Mutating a minibinder against a DUF3168 domain-containing protein

Target sequence: MANANDWATDLENTVTALVKAKTLTQLKKTYPKIAITNEGENSGQAVFPTVYIHLLSPAEQGQTLDGQTINALLATFQVDVTTNTSKSDCRKVMAVITDTFKKMRFQGNAIPEFSISNKVHKSTARFRRMIAANDRLM

Starting binder sequence: MSLAMLQLILPLMIEMAYIVLGDRYADEEDDEEDDEELAEEMNSEDFREALREVMISIRRIRRRIRQAQ

The predicted pose of the binder on its target:
């Protein structure tokens, strides 16, 4: 069923799938149960490590008055890595994910945030890219 | 409005797919080990499922562009 924001879902699905394609086989060598997903909270059993990727509300830039042309979009992805083992495992997994986002020309924050609650270690990073209709800087 | 956004993100999605999927064999300096890992990766169920998801998303965006015109 289509809705007004289906483009955001398709963008999020594509980025998530590309991260899986680049990283999942590699990561499973060390973390055989790792999941990479862009779906919300899993109502089933918890899986660790988990990489949760989601698109934050994008900011439109340079839209024409009638709304038919959008000159630029600031796309921001948030990535949450959770482990039940250690902060070091969070860092190792996040580093692999970060490399993939940087290859897709996203800019990440310099230091991921860290927290711990109930033996779950969580690292959060944000990756941003300005996308322009005429992106000649490539 | 929706058309303009679809037209903006389709080239981005294609670019990202090209970068990630085309870059899989580049810059691996171990000859034999790289070939074996790449072949295993391309045959893996996880990789094939991810590729299918990418293609579905790209096709859906193209269809919606056609329908919005």
């Amino acid at each position: 069923m289509a809705n007004a924001n289906d483009w955001a879902t398709d963008l999020e699905n594509t980025v998530t799938a590309l991260v899986k394609a680049k990283t999942l086989t590699q990561l499973k060598k060390t973390y055989p149960k790792i999941a990479i997903t862009n779906e919300g909270e899993n109502s089933g059993q918890a899986v660790f490590p988990t990489v949760y990727i989601h698109l934050l509300s994008p900011a439109e830039q340079g839209q024409t008055l009638d709304g038919q042309t959008i000159n630029a979009l600031l796309a921001t992805f948030q990535v949450d890595v959770t482990t039940n083992t250690s902060k070091s495992d969070c860092r190792k997994v996040m580093a692999v994910i970060t490399d993939t986002f940087k290859k897709m020309r996203f800019q990440g924050n310099a230091i991921p945030e860290f927290s711990i609650s109930n033996k779950v270690h969580k690292s959060t990073a944000r990756f941003r890219r300005m996308i322009a209709a005429n992106d000649r800087l490539m | 409005m929706s058309l303009a956004m679809l037209q903006l993100i389709l080239p981005l999605m294609i670019e990202m797919a090209y970068i990630v999927l085309g870059d899989r064999y580049a810059d691996e300096e171990d000859d034999e080990e790289d070939d074996e890992e790449l072949a295993e990766e391309m045959n893996s169920e996880d990789f094939r499922e991810a590729l299918r998801e990418v293609m579905i998303s790209i096709r859906r965006i193209r269809r919606r562009i056609r329908q919005a015109q």

The site centres on a helical stretch of the target, from Trp7 to Lys29, with a nonpolar patch around Leu11, Val15 and Leu18. Beside it lie target residues Lys103 to Phe106, Arg129 and Ile131. The binder has three helices and meets the site mainly through the first and third.

All structures and binding effects here, however believable, are computed rather than measured. Each variant mutates the working design, the best binder so far, and is compared with it.

1. Is binding predicted to get worse or better with Met1Arg/Ala50Phe? Worse, most likely. Arg1, at the binder's tip, leans more on target Ile70. In helix 3, Phe50 keeps alanine's contacts with target Ala17, Lys20 and Ala21 and adds Leu24, but binder Asp46 loses Leu24. The ring may crowd a closely fitting spot.

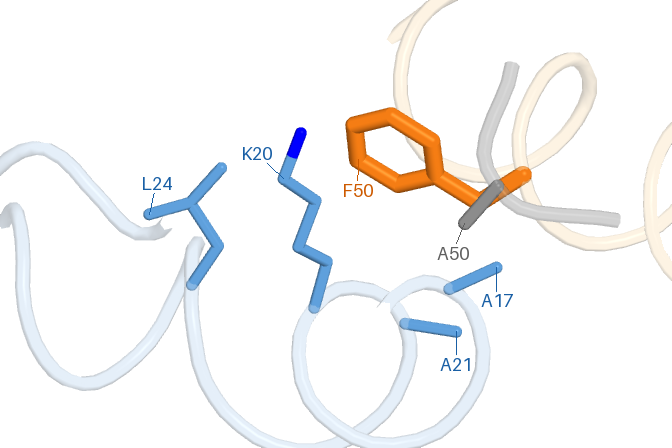
Ala50Phe near target Ala17, Lys20, Ala21 and Leu24, with the old side chain gray, the new one orange and target residues blue. Throughout, dashed lines are the polar contacts of just the one model drawn; the text goes by what most predictions agree on, which may be fewer bonds.

2. Does Leu6Phe/Leu12Glu weaken the modelled interaction? No, it is essentially unaffected, and the working design stays. In helix 1, Phe6 rests against target Asp6 and Trp7, where leucine only grazed Trp7. Glu12 still touches target Ile131 and trades packing against Arg129 for a salt bridge. Gains and losses may cancel.

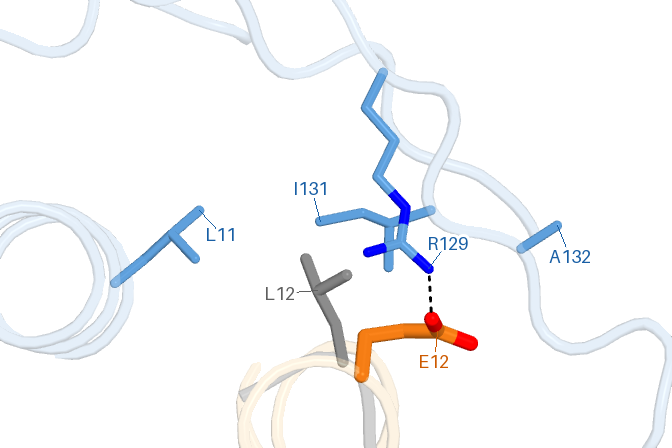
Leu12Glu with target Leu11, Arg129, Ile131 and Ala132.

3. What is the verdict on Asp46Gln/Ala50Met: tighter, looser or the same? Looser, by prediction. Neutral Gln46, in helix 3, gives up aspartate's salt bridge to target Lys28 and its contact with Leu24. Met50, though larger than alanine, loses target Ala21. Either could be responsible.

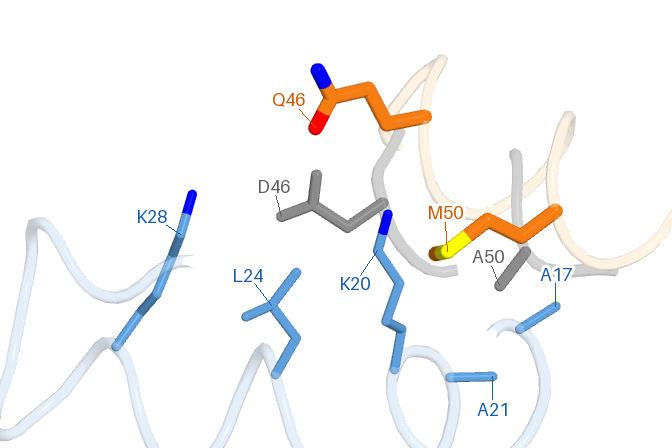
Asp46Gln and Ala50Met with target Ala17, Lys20, Ala21, Leu24 and Lys28.

4. Is Ile9Leu/Ala17Trp bad news for predicted binding? Yes, it is. In helix 1, Leu9 keeps target Trp7 but loses Leu11. Trp17 only brushes target Leu18, where alanine sat snugly, and binder Met16 loses target Phe106. Shape seems to matter more here than added nonpolar bulk.

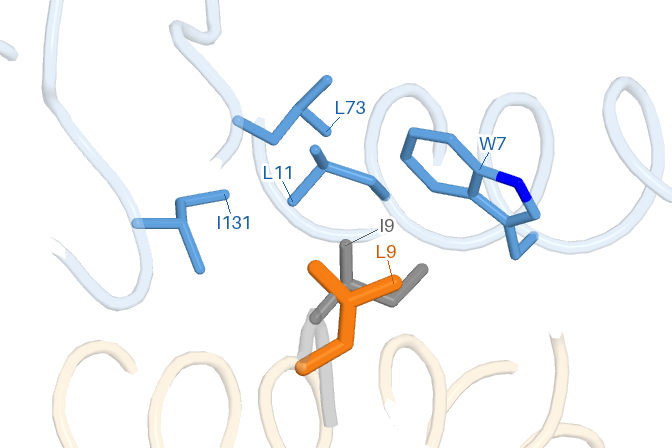
Ile9Leu with target Trp7, Leu11, Leu73 and Ile131.

5. Should we expect worse or better binding with Ile19Leu/Glu41Thr? Better, most likely, and both mutations enter the working design. Leu19, in helix 1, adds target Met104 to isoleucine's contacts with Lys103 and Arg105. Thr41, in helix 2, touches target Thr25 more lightly than glutamate did, while binder Glu40 gains a salt bridge to target Lys29. Either new contact could help.

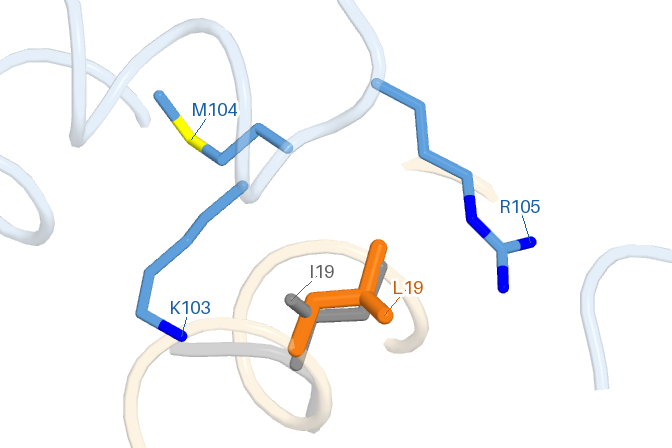
Ile19Leu with target Lys103, Met104 and Arg105.

6. Does Pro11Tyr/Glu15Tyr weaken the computed interaction? No, it tightens, and both are carried forward. Position 11 has no lasting target contact either way, and Tyr15 merely skims target Arg105 and Arg129, with which glutamate formed salt bridges. These contacts do not explain the gain. Removing a proline may steady helix 1.

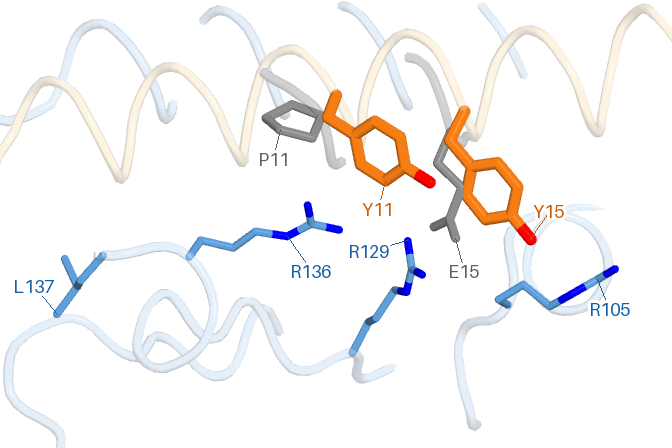
Pro11Tyr and Glu15Tyr with target Arg105, Arg129, Arg136 and Leu137.

7. Tighter, looser or the same for Leu12Ile/Leu19Ile? Looser, in the prediction. Ile12 touches target Arg129 and Ile131 just as leucine did, but Ile19 exchanges target Met104 and Arg105 for Lys103. Together with variant 5, this suggests that leucine's branching fits position 19 better, though neither variant isolates it.

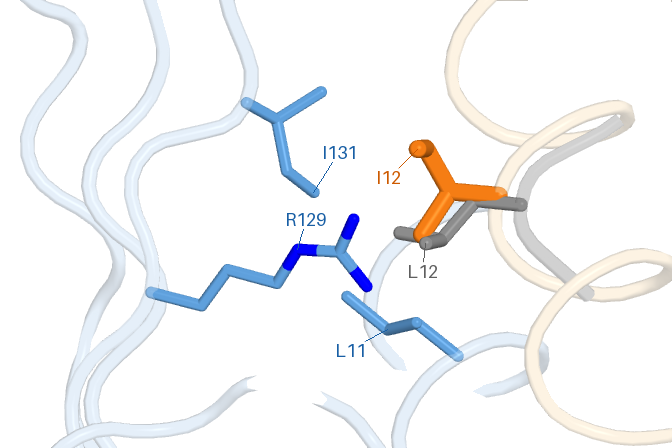
Leu12Ile with target Leu11, Arg129 and Ile131.

8. Might Ala50Val/Ser57Pro be bad news for binding? Yes, the prediction is far worse, and the binder can no longer be placed reliably. Ala50 lay against target Ala17, Lys20 and Ala21, and Ser57 against Asp10. Proline could break helix 3, and valine could crowd its contact face.

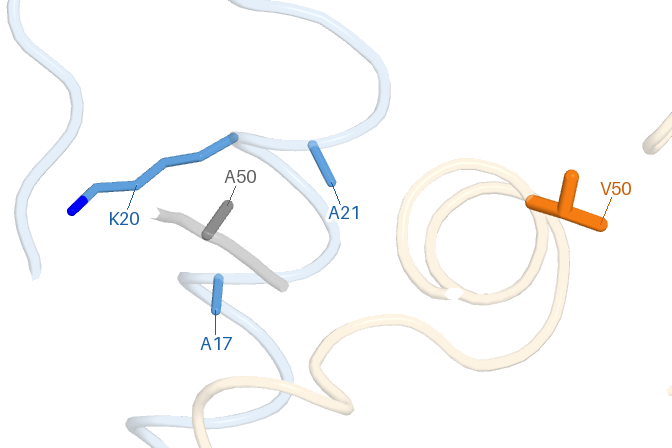
Ala50Val overlaid on the earlier pose, with target Ala17, Lys20 and Ala21.

9. Does predicted binding get worse or better with Thr41Phe/Ile61His? Much worse, with no dependable binding arrangement. Thr41 lightly touched target Ala21 and Thr25, while Ile61, in helix 3, sat against Trp7 and Asp10. Polar histidine may be a poor substitute beside tryptophan, or phenylalanine may be too large.

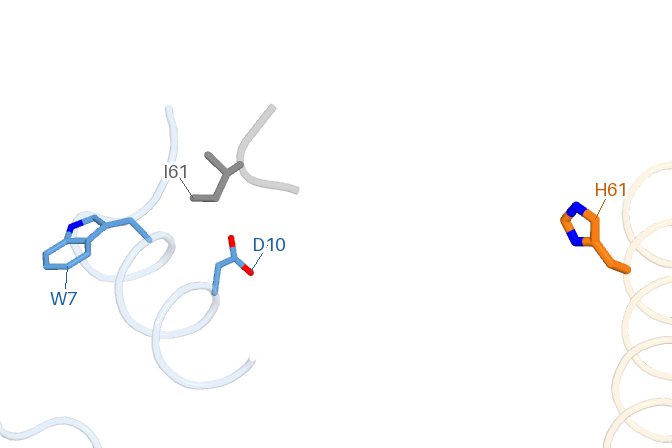
Ile61His overlaid on the earlier pose, with target Trp7 and Asp10.

10. Does Met1Lys/Ser44Gly weaken the modelled interaction? Yes, greatly, and the binder's position becomes uncertain. Met1 had no stable contact, whereas Ser44, in the loop before helix 3, hydrogen-bonded to target Thr25. Glycine lacks that hydroxyl and may loosen the loop.

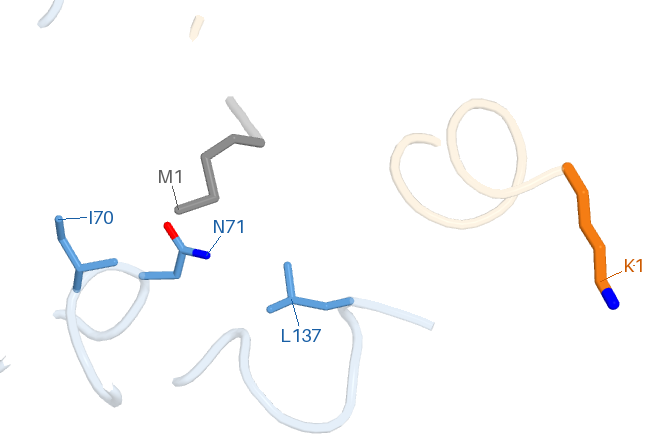
Met1Lys overlaid on the earlier pose, with target Ile70, Asn71 and Leu137.

11. What is the verdict on Arg24His/Arg60Lys? About the same predicted binding, so neither is kept. His24, in helix 1, loses arginine's hydrogen bond to the backbone of target Ala21, but also avoids its like-charge encounter with Lys22. Lys60, in helix 3, only grazes target Asp10, arginine's salt-bridge partner. Neither arginine appears essential.

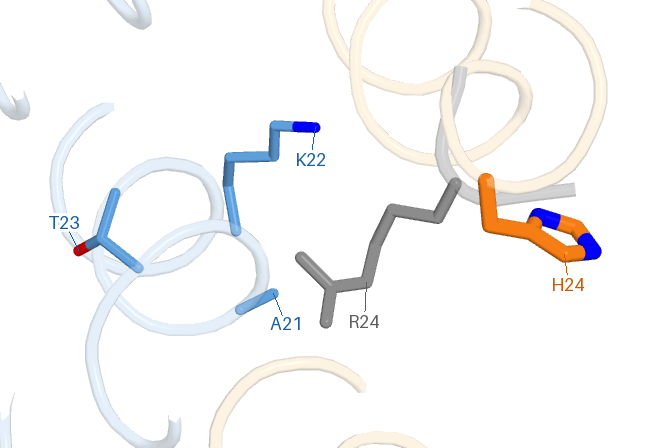
Arg24His with target Ala21, Lys22 and Thr23.

12. Is Met1Arg/Met16Ala bad news for the binder's expected affinity? Yes, very bad. Arg1 gains just a glancing contact with target Gln68. Met16 reached from helix 1 to target Val15, Met104 and Phe106, and alanine retains only Met104. Emptying that nonpolar pocket is the likelier cause.

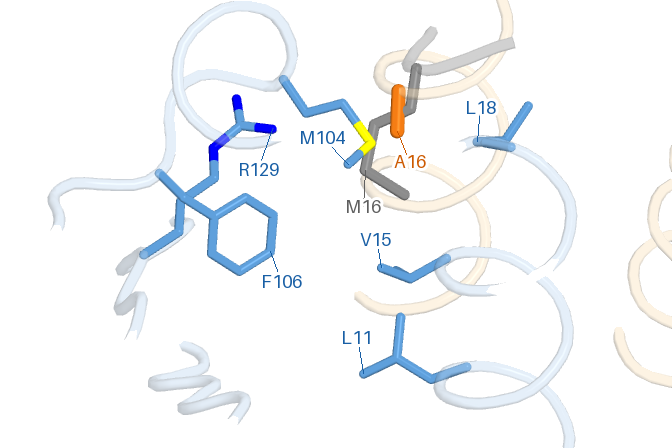
Met16Ala with target Leu11, Val15, Leu18, Met104, Phe106 and Arg129.

13. Is binding expected to be worse or better with Asp23Ser/Arg64Met? Far worse, and no trustworthy complex emerges. Asp23, in helix 1, paired with target Lys103, and Arg64, in helix 3, with target Asp6 and Asp10. Neutral replacements cannot form these salt bridges, which may anchor opposite ends of the site.

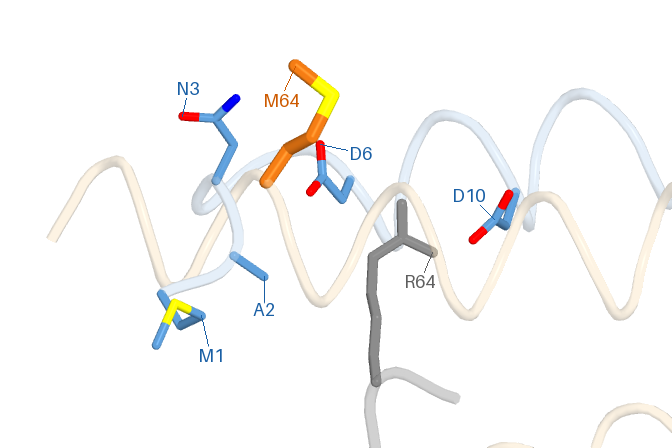
Arg64Met overlaid on the earlier pose, with target Met1, Ala2, Asn3, Asp6 and Asp10.

14. Does Phe47Met/Glu53Lys weaken the predicted interaction? Yes, sharply, leaving the binder without a convincing placement. In helix 3, Phe47 covered target Ala21 and Glu53 formed a salt bridge with Lys20. The charge reversal would put lysine against lysine, and losing the ring may add to the cost.

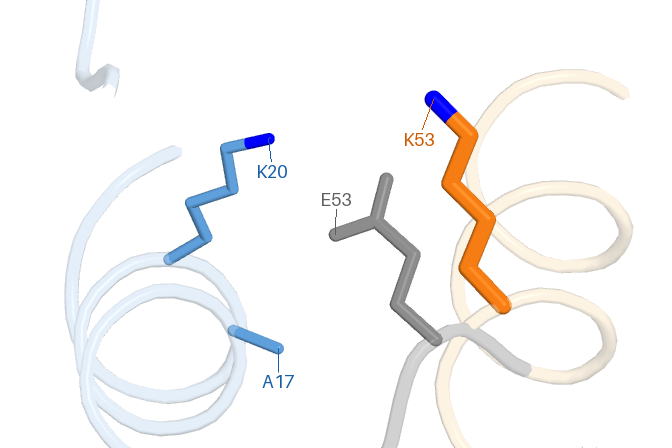
Glu53Lys overlaid on the earlier pose, with target Ala17 and Lys20.

15. Tighter, looser or the same for Arg24Phe/Arg60Ser? Tighter, by prediction, and both join the working design. Phe24 gives up the backbone hydrogen bond to target Ala21 but lies along Lys22 without arginine's repelling charge. Ser60 hydrogen-bonds to target Asp10 in place of a salt bridge, and binder Glu37 and Thr41 now reach target Gln26. Since His24 made no steady contact, the benefit may lie in removing the charge while keeping the packing.

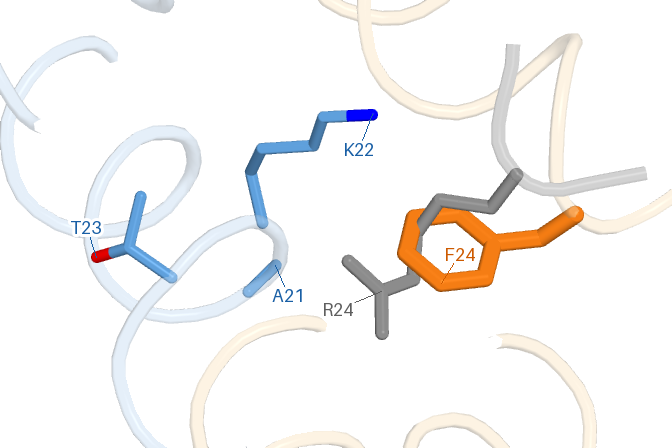
Arg24Phe with target Ala21, Lys22 and Thr23.

16. Would Val20Trp/Ser60Arg be bad news for binding? Yes, the prediction is far worse, with no settled pose. Val20, in helix 1, nestled among target Leu18, Lys22 and Met104, and Ser60 bonded to Asp10. Earlier designs accommodated Arg60, so an oversized tryptophan is the stronger suspect.

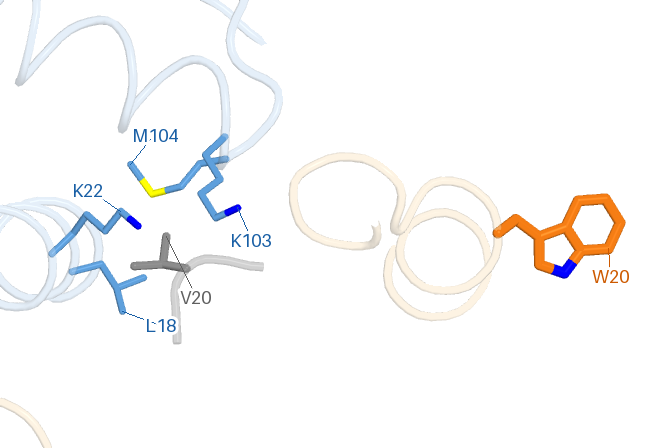
Val20Trp overlaid on the earlier pose, with target Leu18, Lys22, Lys103 and Met104.

The best design overall is variant 15, carrying Pro11Tyr/Glu15Tyr/Ile19Leu/Arg24Phe/Glu41Thr/Arg60Ser. It is predicted to bind far better than the starting binder, with a confidently modelled interface.

Final binder sequence: MSLAMLQLILYLMIYMAYLVLGDFYADEEDDEEDDEELAETMNSEDFREALREVMISIRSIRRRIRQAQ

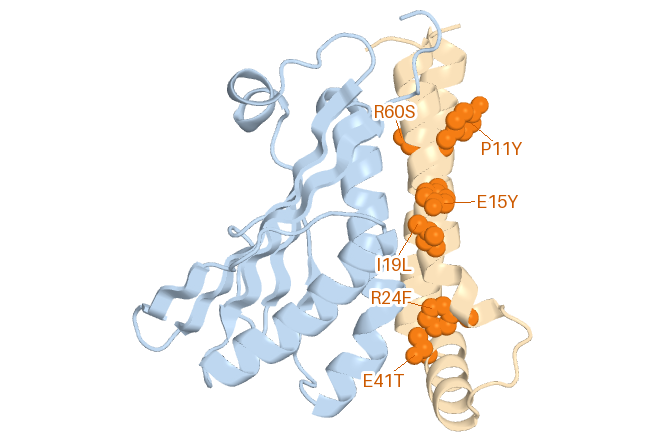
The whole final complex, with the target pale blue, the binder pale orange and side chains that differ from the start as orange spheres.

What does this target want from a binder? Mutations came in pairs, so each position's role is an inference. The predictions favor a well-fitted nonpolar face on helix 1: Ile9 at target Trp7, long Met16 reaching Val15, Met104 and Phe106, Leu19 against Met104, and compact Ala17 and Val20 at Leu18. On helix 3, they favor small Ala50 and nonpolar Phe47 at target Ala21, with Ile61 at Trp7.

Around this core they favor complementary charges, with binder Asp23, Asp46 and Glu53 facing target Lys103, Lys28 and Lys20, and binder Arg64 facing target Asp6 and Asp10. Binder Phe24 offers an uncharged surface to target Lys22, and Ser44 a hydroxyl to Thr25. Salt bridges from binder positions 15 and 60 appear dispensable. The predictions argue against enlarging binder positions 17, 20 or 50, shortening Met16, placing proline within a contact helix, or setting positive charges against the target's lysines.